Fitting an antibody Fv to a Salinicoccus phosphotransferase

This site on phosphoenolpyruvate–glycerone phosphotransferase from Salinicoccus poses a mixed chemical problem. Its helices set hydrophobic side chains beside charged ones, and loops run alongside them, so a binder has to cover nonpolar surface without stranding polar groups away from water. Every structure and outcome here is computed, and nothing is measured.

The target sequence is: MADILIISHSSKIAEGTKALVEQMAKDVTIHASGGVDGEIGTNIDQISEMLGSTGDDTICFYDIGSSLMNLEMAVEMYDGPHSVHISKAPLVEGSFLAGVESSVGTGTEDILEKLDEMKK

The starting Fv is: VH: QVQLQQSGAELMKPGASVKISCKATGYNLGWFKNEWVKQRPGHGLEWIGEILAVLEVINYNEKFKGKATFTADTSSNTAYMQLSSLTSEDSAVYYCARLEVNKLGVLGYWGQGTSVTVSS VL: DIKMTQSPSSMYASLGERVTITCKASQDIEDRLSWFQQKPGKSPKTLIYRASELMDGVPSRFSGSGSGQDYSLTISSLEYEDMGIYYCLQSVRMPHTFGSGTKLEIK

Here is the predicted structure of the unmutated complex.
């Protein structure tokens, strides 16, 4: 069952998106990362720590393009046993779809295909 | 309390179209996958496809593309399946069902079925 | 498409008898298998999900087992109310596909 990682410059956006997806996908592990010391920003160390604690293949979502840089670096540094994928689907809609799909047992490859059909 | 109520039996002529409704009670239909299943005597059960209405995500079994069309009206909490260009092979009982989230894709709630008979 | 081969297609059994129905998938379905019971004139009812997990309200005489490609539904002691048609379903890949069904009749 694929894990979900939600990255935003805002901790409120990241945690709020996680909370929304959790309403439908309670069996799916969802990680949320956002903000730096209560301010807007992203934290590559926090992202890397979350990737290191994943229990399965992980699909990552981001909101603003500058969040992507830190996410890409963390994914590149990831040396664990699972696959890690960055989706370009919209943060809220994409993570919600991925959560529902993962929760109903859809495999990671099929989820990624569906996410690729969700254009911004 | 969760219920799916389908429209009544239909007697149709070849070449016509029919629209089957599936009204949900006790939950918000658009936030769950609604599944459609065909049952012909002696041919068992066939998965037609599914709709996740709030994201406008629809998946068809390739066998039924062009035959079946899914829509939903979230304001009336109702899903629809239209069958086009009816033939005797479309004579069947059609079910809608809700895919249960958090149970790896179990069909936990079924409608009562809609019988469609296509006369020769 | 993943093909589900279900056996037997029909059977007669006595009250109290142990009944086993099998489904074989054409590839590994990762335990994403459900079992359904359909009584005459009724819609299907899900009995088992995730290969071995009982739905709420399903009697404990029903059990599911198997992994990979090979799965079984067992009724430990057949009761009159268990008459009907049983189906398996894989939900790991689209299109989702059903077994052909097993009609269970009581002598």
């Amino acid at each position: 069952m694929a894990d979900i990682l939600i990255i935003s410059h805002s901790s409120k956006i990241a945690e709020g998106t996680k909370a929304l997806v959790e309403q439908m996908a309670k069996d799916v592990t969802i990680h949320a990362s956002g903000g730096v010391d209560g301010e807007i920003g992203t934290n590559i160390d926090q992202i890397s720590e979350m990737l290191g604690s994943t229990g399965d293949d992980t699909i990552c979502f981001y909101d603003i393009g500058s969040s992507l840089m830190n996410l890409e670096m963390a994914v590149e540094m990831y040396d664990g046993p699972h696959s890690v994928h960055i989706s370009k689907a919209p943060l809220v809609e994409g993570s919600f779809l991925a959560g529902v799909e993962s929760s109903v047992g859809t495999g990671t490859e099929d989820i990624l295909e569906k996410l690729d059909e969700m254009k911004k | 309390q969760v219920q799916l109520q389908q429209s009544g039996a239909e007697l149709m002529k070849p070449g016509a179209s029919v629209k089957i409704s599936c009204k949900a009670t006790g939950y918000n239909l658009g936030w769950f996958k609604n599944e459609w299943v065909k049952q012909r005597p002696g041919h068992g059960l066939e998965w037609i496809g599914e709709i996740l209405a709030v994201l406008e995500v629809i998946n068809y079994n390739e066998k039924f593309k062009g035959k079946a069309t899914f829509t939903a009206d979230t304001s009336s909490n109702t899903a629809y399946m239209q069958l086009s260009s009816l033939t005797s092979e479309d004579s069947a009982v059609y079910y809608c069902a809700r895919l249960e989230v958090n149970k790896l894709g179990v069909l936990g709630y079924w409608g009562q079925g809609t019988s469609v008979t296509v006369s020769s | 498409d993943i093909k589900m081969t279900q056996s037997p297609s029909s059977m007669y059994a006595s009250l109290g008898e142990r009944v086993t129905i099998t489904c074989k998938a054409s590839q590994d379905i990762e335990d994403r298998l459900s079992w359904f019971q359909q009584k005459p004139g009724k819609s299907p009812k899900t009995l088992i999900y995730r290969a071995s997990e009982l739905m709420d309200g399903v009697p404990s005489r029903f059990s599911g087992s198997g992994s990979g490609q090979d799965y079984s539904l067992t009724i430990s002691s057949l009761e009159y109310e268990d008459m009907g048609i049983y189906y398996c379903l894989q939900s790991v890949r689209m299109p989702h596909t059903f077994g052909s069904g097993t009609k269970l009749e009581i002598k």

Numbering is sequential along each chain rather than by an antibody scheme. Binder residues are marked heavy or light, and the template is the best design so far.

1. Changing G to L at heavy 105 and R to D at light 32 gives a variant predicted to bind far worse. In the template, heavy G105 only grazes target S103 and V104, while light R32 lies against target G105 and hydrogen bonds to its backbone. The variant cannot be placed reliably, so there are no new contacts to read. Leucine may crowd CDR-H3, and aspartate cannot donate the arginine's hydrogen bond, but either change could be responsible. Neither is kept.

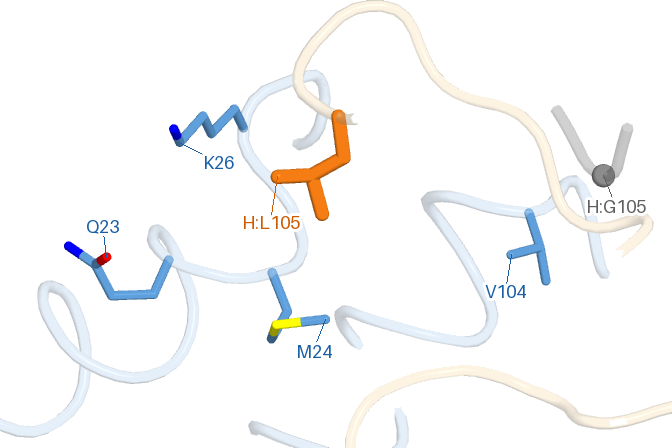
G to L at heavy 105, with the variant laid onto the template's pose near target Q23, M24, K26 and V104, shows the old side chain in gray, the new in orange and the target in blue. These views use one predicted model apiece and draw its polar contacts as dashes; only those that persist from model to model count as bonds in the text.

2. With R to K at light 93, predicted affinity roughly matches the template's. The arginine in CDR-L3 forms a salt bridge with target D110, which the lysine hardly reaches. A nearby positive charge may suffice, or this bridge may contribute little. The starting design remains the template.

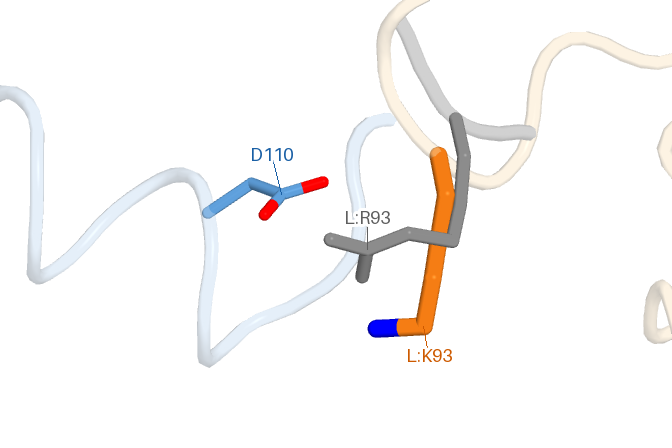
R to K at light 93 is shown beside target D110.

3. Were the binder to take on S to H at light 91 and V to Y at light 92, the expected result would be a large improvement in binding. The serine has no consistent contact, and the valine only brushes target G105, G107 and D110. Now light H91 hydrogen bonds to the backbone of target V104, while light Y92 rests on target G107 and bonds to it backbone to backbone. CDR-H3 also gains hydrogen bonds from heavy N102 and K103 to target S103 and D27, and heavy L104 settles against target G105. The pair seems to seat the Fv better where the helix turns into a loop, though neither change can be credited alone. This design becomes the template.

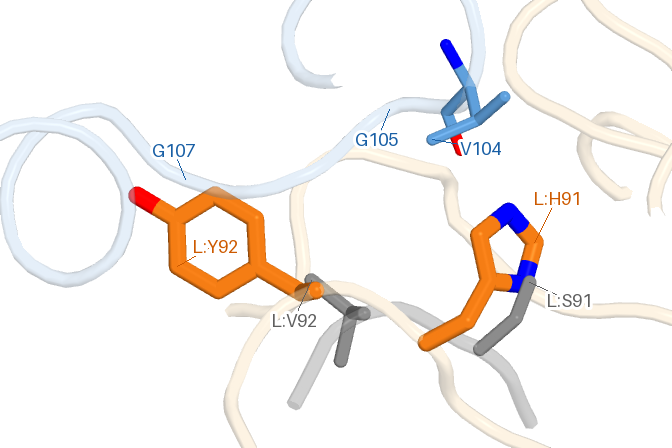
S to H at light 91 and V to Y at light 92 are shown with target V104, G105 and G107.

4. The variant with L to R at heavy 99 is predicted to bind better. Both side chains lie against target V104, as arginine's long aliphatic stem allows. Meanwhile heavy N102 loses contact with target A25, and the two CDR-H3 hydrogen bonds just gained disappear. No new salt bridge forms, so the contacts do not explain the gain. Heavy R99 joins light H91 and Y92 in the template.

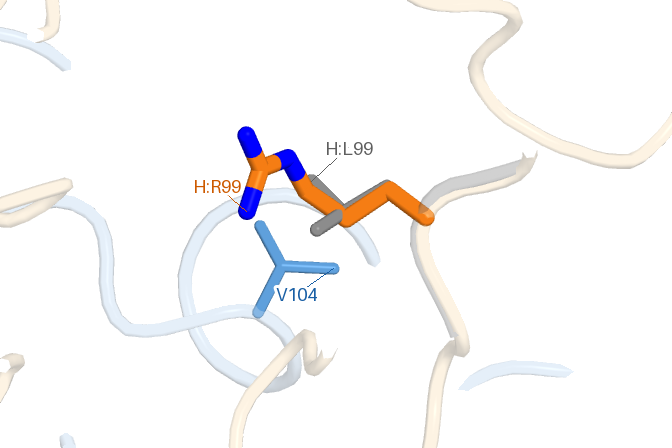
L to R at heavy 99 is shown beside target V104.

5. With R to Q at light 32 and E to N at light 53, computed affinity falls far below the template's. Glutamine still touches target G105 but loses the hydrogen bond to its backbone, and heavy L104 comes away from target M1 and G105. Light 53 makes no lasting contact as either residue. That points toward light 32, although this design cannot separate the two. Both changes are dropped.

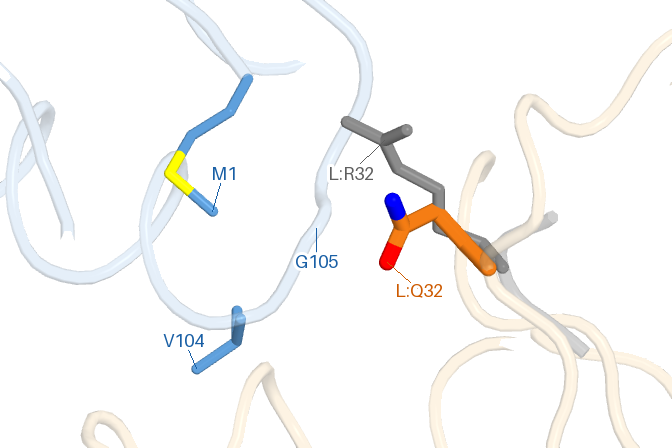
R to Q at light 32 is shown with target M1, V104 and G105.

6. Changing V to P at heavy 101 would leave predicted binding about the same. Both residues lie against target M24, and heavy K33 picks up a contact with target V104. Proline's nonpolar ring apparently does the valine's job. The template keeps valine.

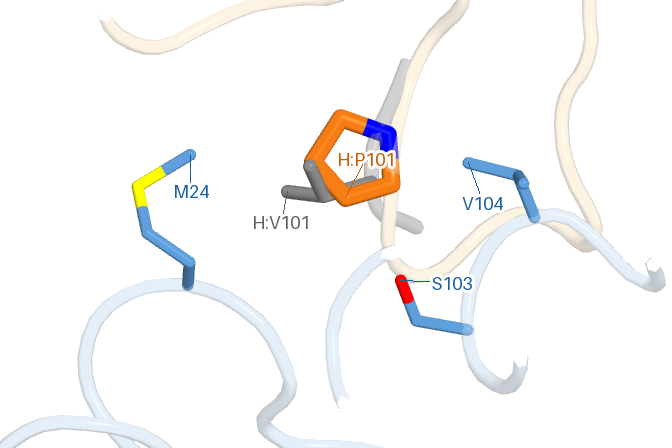
V to P at heavy 101 is shown with target M24, S103 and V104.

7. The variant with G to P at heavy 105 is predicted to bind far worse. Glycine's glancing contact with target S103 and V104 goes, and heavy L104 leaves target M1 and G105. A new salt bridge from light R50 to target D27 does not compensate. Proline restricts the backbone and adds bulk, either of which could reshape CDR-H3. Glycine stays.

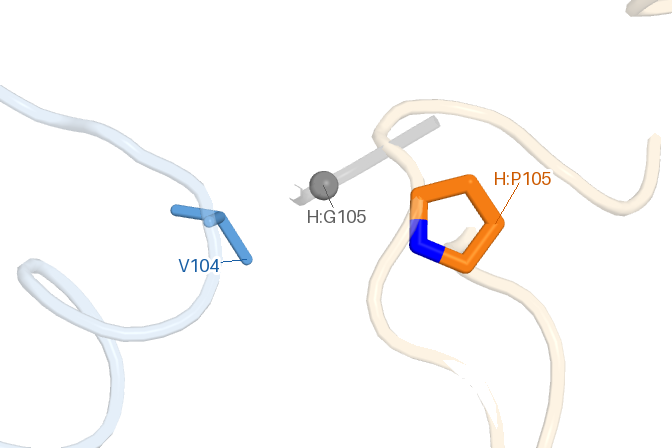
G to P at heavy 105 is shown near target V104.

8. With F to Y at heavy 32 and K to E at heavy 103, predicted affinity drops sharply. In the template, heavy F32 rests on target M24 and heavy K103 just reaches target D27. The variant yields no trustworthy placement. A carboxylate near that aspartate may be repelled, and a hydroxyl may be awkward beside the methionine, but the effects cannot be separated. The template stands.

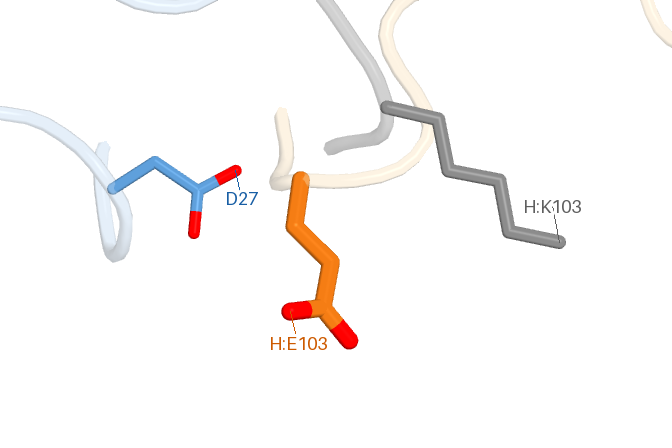
K to E at heavy 103 is shown with target D27.

9. Were the binder to take on H to Y at light 91 and R to G at light 93, a large loss of binding would be expected. In this template, light H91 bonds to the backbone of target V104, and light R93 forms salt bridges with target E109 and D110. The variant's pose is too uncertain to read. Tyrosine may not fit the histidine's place, and glycine removes the charge altogether, so either could be at fault. Neither is carried forward.

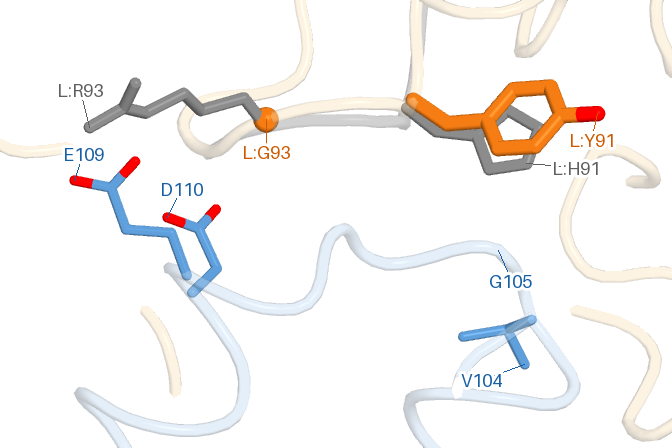
H to Y at light 91 and R to G at light 93 are laid onto the template's pose beside target V104, G105, E109 and D110.

10. The variant with R to Q at light 32 alone is predicted to bind far worse. Glutamine again keeps contact with target G105 without the hydrogen bond, and heavy L104 loses target M1. New contacts from heavy N102 to target A25 and S103 do not rescue it. This change is thus enough to produce a loss like that of design 5, plausibly because arginine's reach and charge suit the exposed backbone. Arginine stays.

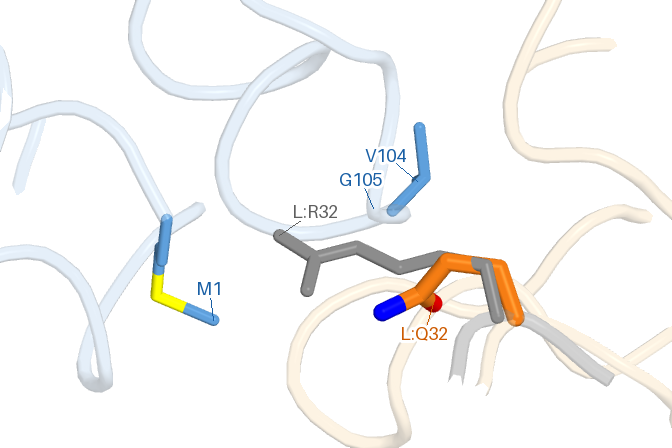
The single change of R to Q at light 32 is shown with target M1, V104 and G105.

11. With R to G at light 32 and R to K at light 93, modelled affinity decreases. Light 32 loses its hold on target G105, and the lysine bridges to target D110 but not E109. The loss is milder than with glutamine at light 32, perhaps because the backbones of heavy L104 and G105 find new hydrogen bonds to target D27 and S103. The template is unchanged.

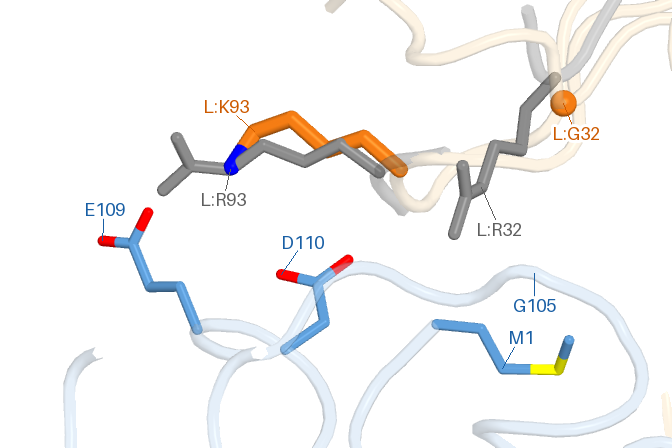
R to G at light 32 and R to K at light 93 are shown with target M1, G105, E109 and D110.

12. Changing L to V at heavy 55 and R to Q at heavy 99 would bring a predicted loss of binding. The leucine spans target E93, F96 and L97, whereas the shorter valine misses F96. Glutamine preserves the contact with target V104. Elsewhere, heavy N59 loses its hydrogen bond to target K114, and heavy V101 leaves target M24. Thinner hydrophobic cover may be the cause, but losing the arginine could matter too. Neither change is kept.

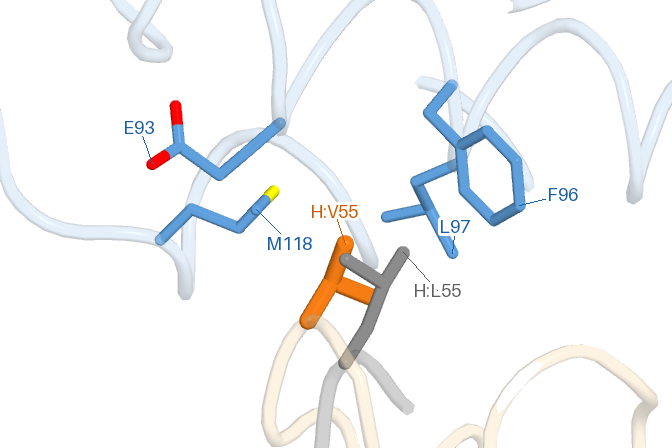
L to V at heavy 55 is shown with target E93, F96, L97 and M118.

13. The variant with V to I at heavy 101 is predicted to bind about as well as the template. Isoleucine keeps target M24 and also reaches K26, while heavy V54 gains target F96 and heavy L55 loses target E93. Together with the proline result, this suggests that several modest nonpolar side chains serve equally here. Valine is retained.

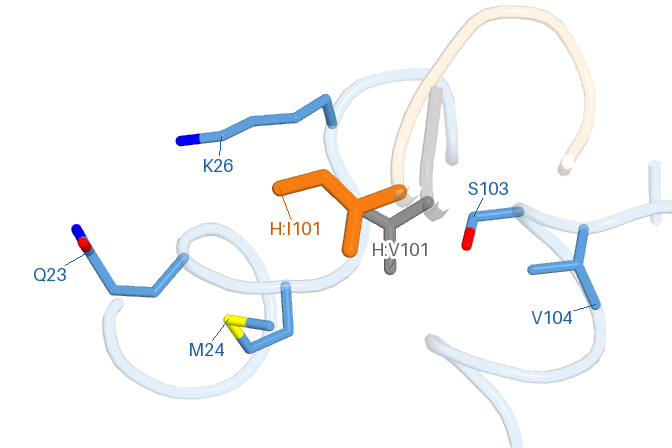
V to I at heavy 101 is shown with target Q23, M24, K26, S103 and V104.

14. With F to E at heavy 32 and Y to D at light 92, computed affinity falls steeply. Glutamate gives up the ring's contact with target M24, which heavy V101 also loses. Aspartate merely skims target G107 and D110, without the tyrosine's packing or backbone hydrogen bond. Both changes trade an aromatic ring for a carboxylate, which is costly to bury and may be repelled near target D110. Their shares of the loss are unknown, and both are dropped.

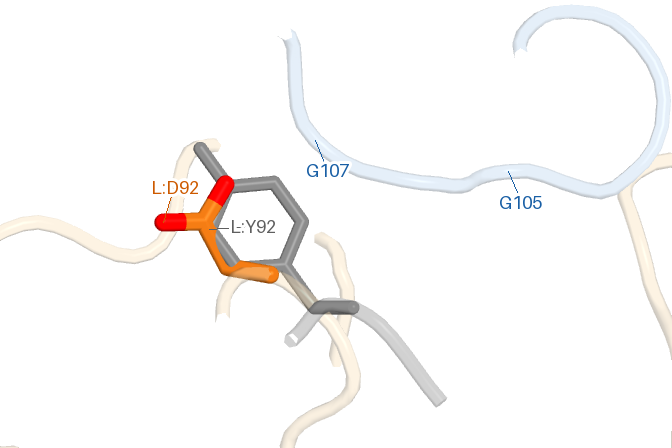
Y to D at light 92 is shown with target G105 and G107.

15. Were the binder to take on G to H at heavy 105, the predicted result would be a large loss of binding. Where glycine sits at the edge of target S103 and V104, histidine only grazes target M24. Every design with a side chain here fares badly, which suggests that the loop needs glycine's small size or backbone freedom. The template stands.

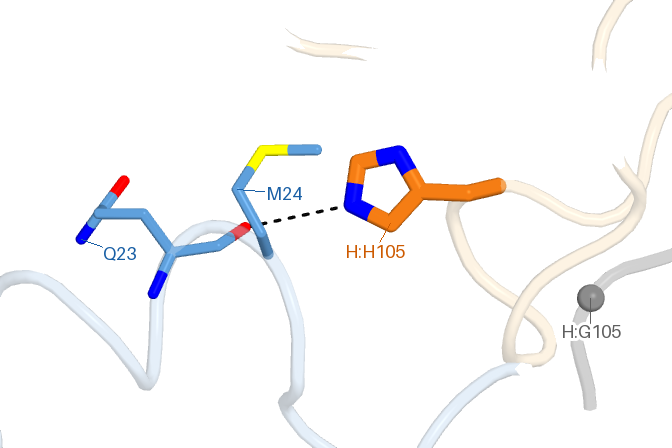
G to H at heavy 105 is shown near target Q23 and M24, with the old binder laid onto the new pose.

The best overall is design 4, carrying S to H at light 91, V to Y at light 92 and L to R at heavy 99. Its interface is modelled with confidence, and it is predicted to bind far better than the start.

The final Fv is: VH: QVQLQQSGAELMKPGASVKISCKATGYNLGWFKNEWVKQRPGHGLEWIGEILAVLEVINYNEKFKGKATFTADTSSNTAYMQLSSLTSEDSAVYYCARREVNKLGVLGYWGQGTSVTVSS VL: DIKMTQSPSSMYASLGERVTITCKASQDIEDRLSWFQQKPGKSPKTLIYRASELMDGVPSRFSGSGSGQDYSLTISSLEYEDMGIYYCLQHYRMPHTFGSGTKLEIK

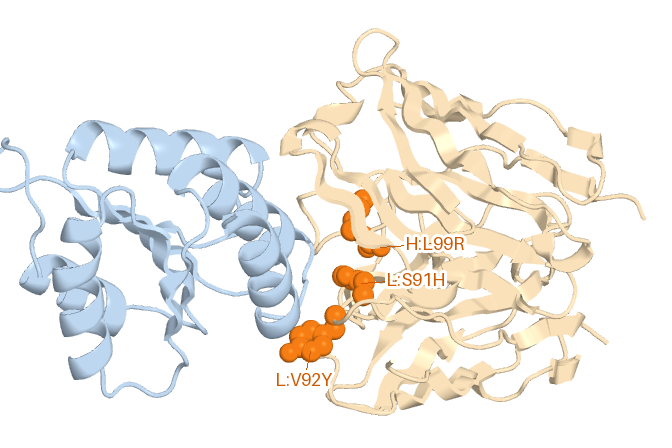
The whole final complex shows the target in pale blue, the binder in pale orange and the side chains that differ from the start as orange spheres.

The predictions favor a binder that hydrogen bonds to the target backbone from V104 to G107, using arginine at light 32 and the pairing of histidine and tyrosine at light 91 and 92. A positive side chain at light 93 suits target E109 and D110. The favored hydrophobic cover comes from aromatic heavy W31 and F32 and a modest nonpolar residue at heavy 101 around target M24, with heavy L55 across target F96 and L97. Arginine is preferred to leucine at heavy 99, for reasons the contacts leave open. The clearest things to avoid are replacing heavy G105 or light R32. On the less direct evidence of paired changes, the predictions also disfavor shortening heavy L55 and placing acids at heavy 32, heavy 103 or light 92.